# Shaping a minibinder against a Winkia ATP-binding protein

The target is an ATP-binding protein from Winkia, or possibly one domain of it.

Target sequence: MKIKIGLRENSRELIVKTDLDAQALAQEISAAAKEARALVFEAEKQDTVILPATGIAYVQVVTEEPRKVGFGL

Starting binder: MSPREIRQVLKQAENFLAELKRLRKRANKKDAIIILVMINTAELNINYLKARPTESAARDILRLMAVYREQLQ

Nothing here is measured: the structures are predicted, and every binding outcome is inferred from them.

## Helices 2 and 3 along the target's strands

As a result of D31I/N45Y, both in binder helix 2, much of the predicted affinity is lost. In the starting design, the first parent, D31 touches target V69, while N45 hydrogen-bonds to target R8 and the backbone of I56 and A57. The variant cannot be placed reliably on the target. A bulky tyrosine probably cannot reproduce the small amide's bonds, though either substitution could be responsible.

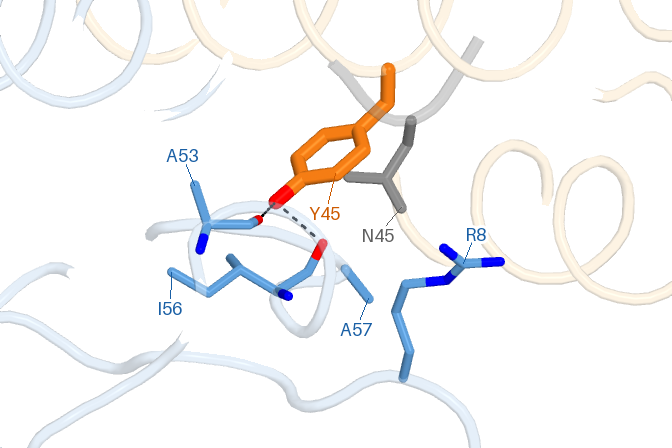
N45Y near target R8, I56 and A57, with the old side chain gray, the new one orange and target residues blue. Dashes in these pictures mark polar contacts in a single prediction; a bond that most other predictions lack is treated as absent in the text.

Against the parent, N40G/L64M is predicted to make a poorer binder. In helix 2, N40 bonds to the backbone of target A26 and rests against I29, whereas glycine only grazes I29. In helix 3, either residue at 64 meets target Y58. Binder N45 also loses its bond to target I56. The missing bonds and glycine's low helix propensity are plausible causes.

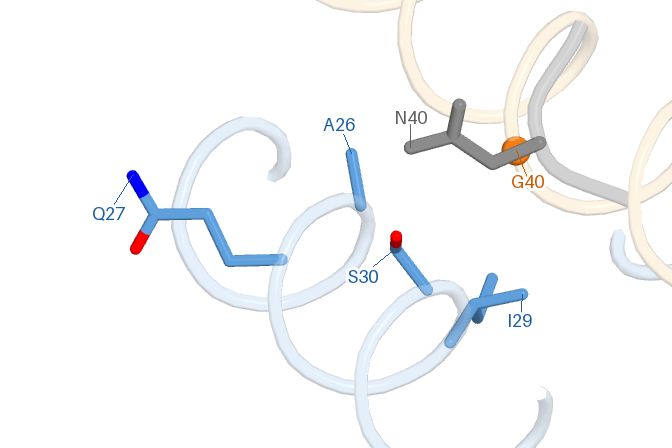
N40G beside target A26, I29 and S30.

The bottom line on Y48F/S56E is that predicted binding is essentially unaffected, and the parent stays. Phenylalanine at helix 2 position 48 keeps the contacts with target R8 and T54, suggesting that the hydroxyl is dispensable. In helix 3, E56 still touches target E9 but lacks serine's hydrogen bond to it.

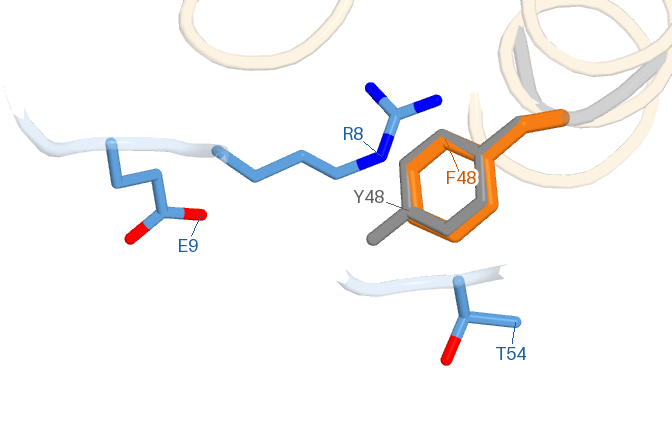
Y48F with target R8, E9 and T54.

The L44K/V67E variant's affinity is estimated to be far lower than the parent's. Binder L44, in helix 2, lies against target A33 and A53, and binder V67, in helix 3, against target Y58. With both charged, no dependable binding arrangement emerges, perhaps because burying a charge at a nonpolar contact is costly.

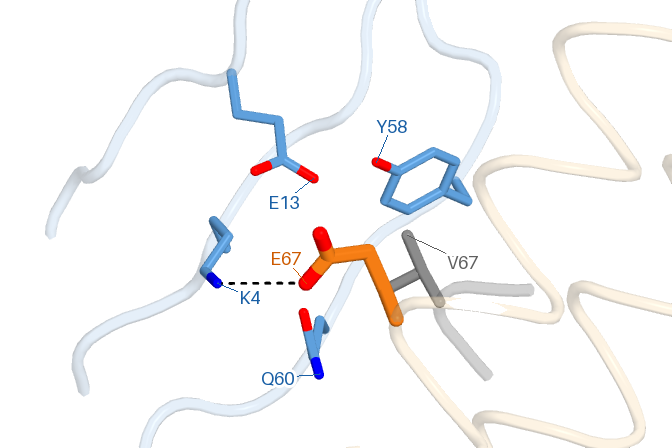
V67E near target K4, E13, Y58 and Q60.

V37I/L44A, on the binding face of helix 2, is predicted to favor binding, and the variant becomes the parent. I37 keeps target L25, A26 and V59, trading V61 for A22. A44 only brushes target A33, and binder N40 shifts from target I29 to S30. Less bulk at 44 may let the helix settle differently, but this step does not separate the two substitutions.

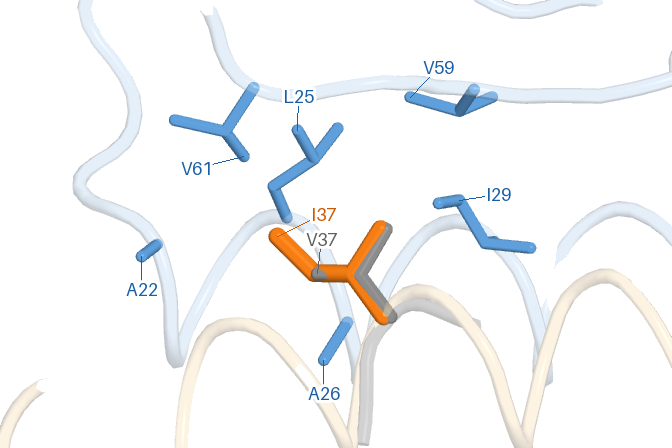
V37I among target A22, L25, A26, V59 and V61.

As a result of V67M, predicted affinity falls steeply. Valine sits against target Y58, while the methionine variant has no trustworthy modelled complex. Being nonpolar is apparently not enough here, and the site may need a compact side chain.

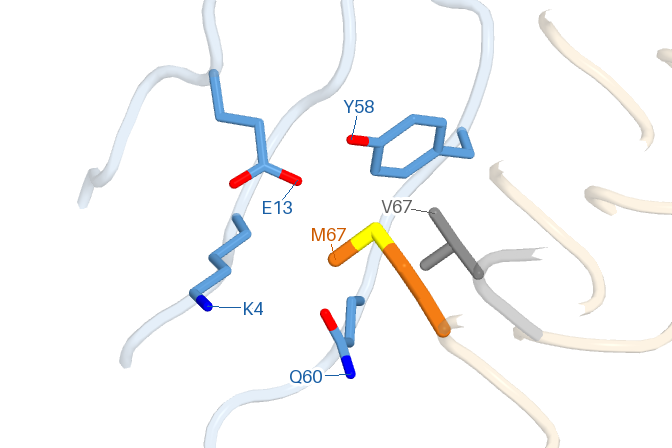
V67M near target Y58 and Q60.

Against the parent, I37A is expected to leave a much poorer binder. Isoleucine contacts target A22, L25, A26 and V59, and with alanine the binder's placement becomes uncertain. A lone methyl group is probably too small to fill this nonpolar hollow between helix and strand.

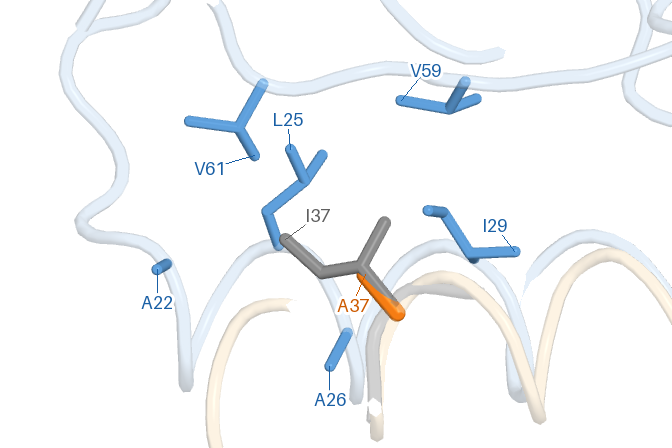
I37A laid onto the parent's pose, with target A22, L25, A26 and V59.

## The end of helix 3 and the middle of helix 2

The verdict on Q71K is improved predicted binding, so it is carried forward. At the end of helix 3, the parent's glutamine hydrogen-bonds to target Q60 and the backbone of V61. Lysine instead bonds to the backbone of target R67, lies against V69 and pairs backbone to backbone with it. Its long, flexible side chain and amine tip seem suited to reaching this loop.

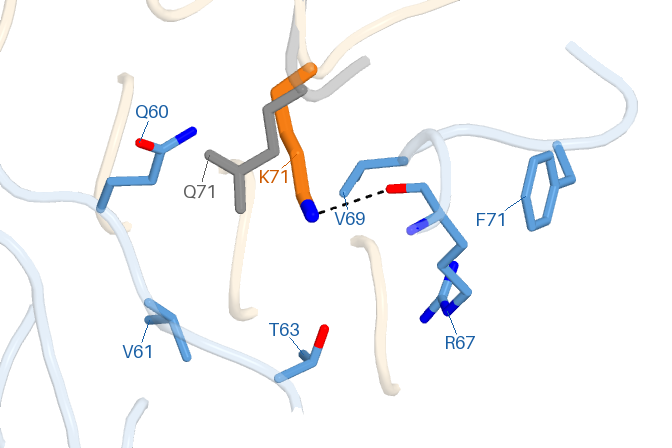
Q71K with target Q60, V61, R67 and V69.

The L23I/I37N variant's affinity is estimated to be far below the parent's. Binder L23, in helix 1, touches target L73, and I37 occupies the nonpolar hollow. The variant yields no reliable complex. An amide buried without hydrogen-bond partners is a likely cause, although L23I may contribute.

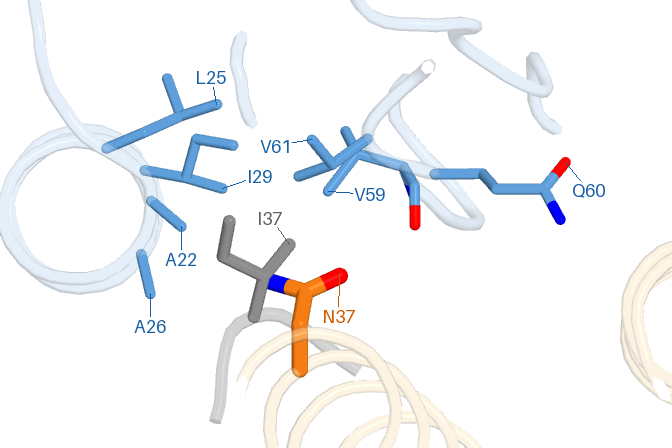
I37N among target A22, L25, A26 and V59.

I37V on its own has a neutral influence on predicted binding, so the parent keeps isoleucine. Valine retains target A22, A26 and V59 and exchanges L25 for V61. Both branched, nonpolar residues appear to fit, which hints that L44A drove the earlier gain from V37I/L44A.

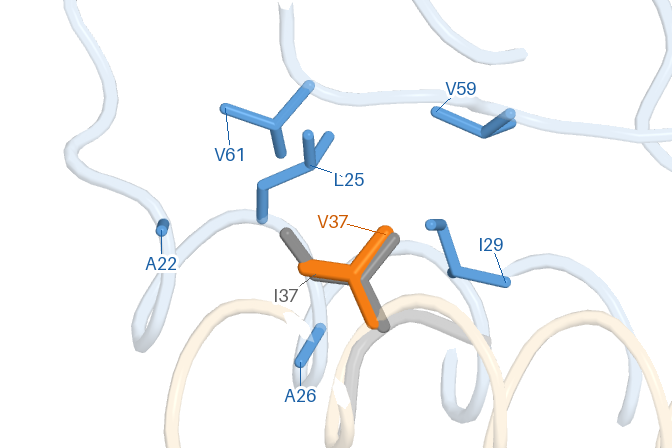
I37V with target A22, L25, A26, V59 and V61.

As a result of T41M/R63V, a great deal of computed affinity is lost. In helix 2, T41 touches target Y58, and methionine extends to I56 and A57 as well. In helix 3, valine keeps target Y58 but lacks R63's bonds to the backbone of target L7 and N10. Binder N45 also loses its bond to target I56. The added packing apparently does not repay the lost hydrogen bonds.

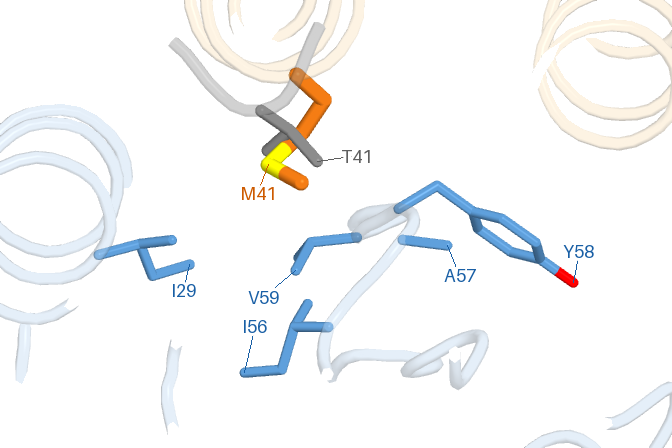
T41M beside target I56, A57 and Y58.

Against the parent, I33A/I37V is predicted to give a better binder, and both substitutions are kept. Near the start of helix 2, alanine touches target A22 as isoleucine does. V37 now meets target V61 along with A22, L25, A26 and V59, and binder I34 also gains V61. Since I37V alone is neutral in this parent, I33A appears to make the difference, perhaps by letting the helix seat more closely.

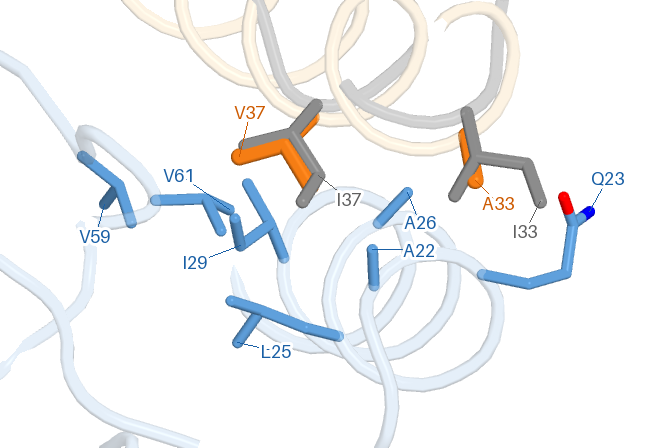
I33A/I37V with target A22, Q23, L25, A26, V59 and V61.

The bottom line on D60W/K71Y is far poorer predicted binding. In helix 3, D60 contacts target R8 and A57 and bonds to the backbone of E9, whereas tryptophan keeps only R8. Tyrosine gives up K71's bonds to target T63, R67 and V69 for contacts with Q60 and V61. Losing an acid beside an arginine and losing the hold on the loop could both matter.

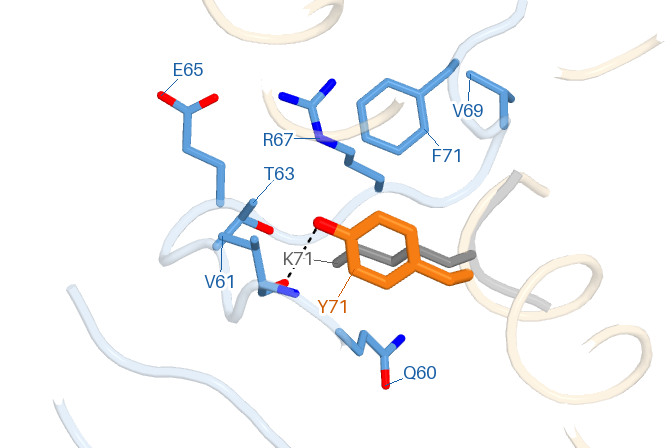
K71Y near target Q60, V61, T63, R67 and V69.

The T41L variant's affinity is estimated to be much lower than the parent's. Leucine adds target I29 and V59 to the Y58 contact, but binder V37 loses target L25 and V61, and binder N45 loses its bond to target I56. That bond also disappears with T41M/R63V, suggesting that bulk at 41 displaces its neighbors.

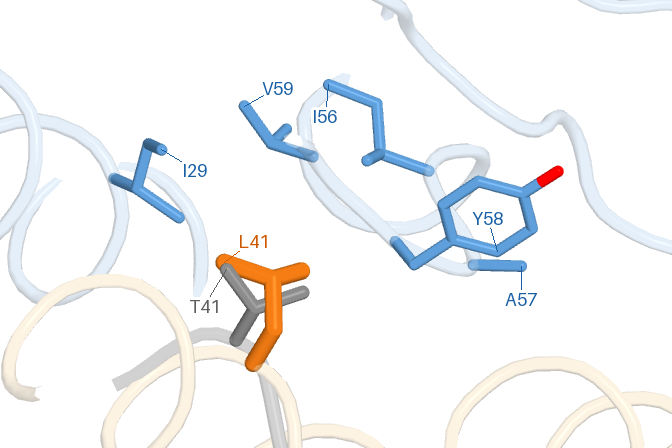
T41L beside target I29, I56, Y58 and V59.

## The target's C-terminal loop

K71F, at the end of helix 3, is predicted to disfavor binding. The ring lies against target Q60, R67 and F71, but lysine's hydrogen bonds are gone, as is the salt bridge from binder D31 to target R67. Aromatic packing seems a poor replacement for these polar links, consistent with the tyrosine variant.

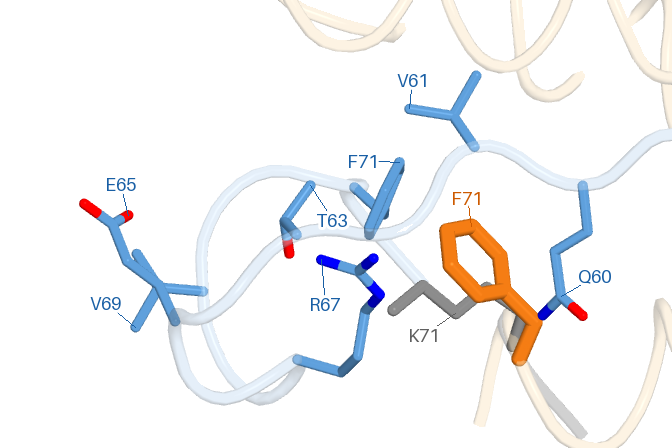
K71F with target Q60, T63, R67, V69 and F71.

As a result of I35A, predicted affinity is neither clearly gained nor lost, and the parent stays. This helix 2 position switches from target V69 to F71. Binder A27 and D31 also pick up target F71, while binder I34 loses V69, so the changes may offset one another.

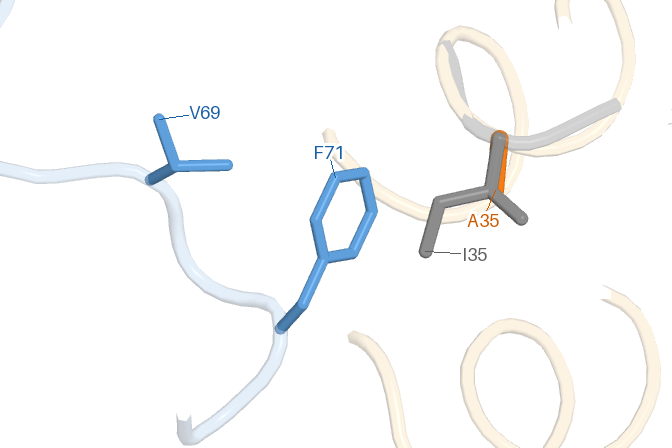
I35A beside target V69 and F71.

## The interface as a whole

The best design carries I33A/L44A/Q71K, with valine back at position 37. It is predicted to bind far better than the start, through a confidently modelled interface.

Final binder: MSPREIRQVLKQAENFLAELKRLRKRANKKDAAIILVMINTAEANINYLKARPTESAARDILRLMAVYREKLQ

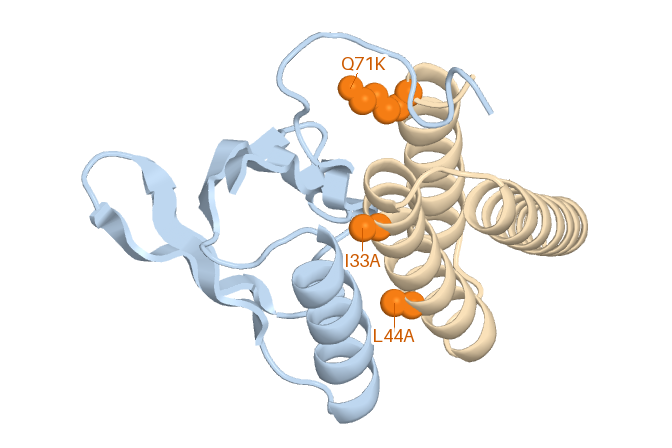
The final complex, with the target pale blue, the binder pale orange and the side chains of I33A/L44A/Q71K as orange spheres.

The predictions favor a close fit along binder helix 2: valine or isoleucine at 37 in the hollow around target A26 and V59, compact threonine at 41, and alanine at 33 and probably 44. On helix 3, they favor valine at 67 against target Y58 and lysine at 71 bonding to the target's loop. They also support keeping binder N40, N45, D60 and R63, which hydrogen-bond to the target's backbone, though each is changed only alongside another substitution.

Binder positions 35, 48 and 56 tolerate the substitutions tried. The predictions weigh against a tiny or polar residue at 37, more bulk at 41, a longer side chain at 67 and an aromatic ring at 71, and more generally against adding packing at the expense of existing hydrogen bonds.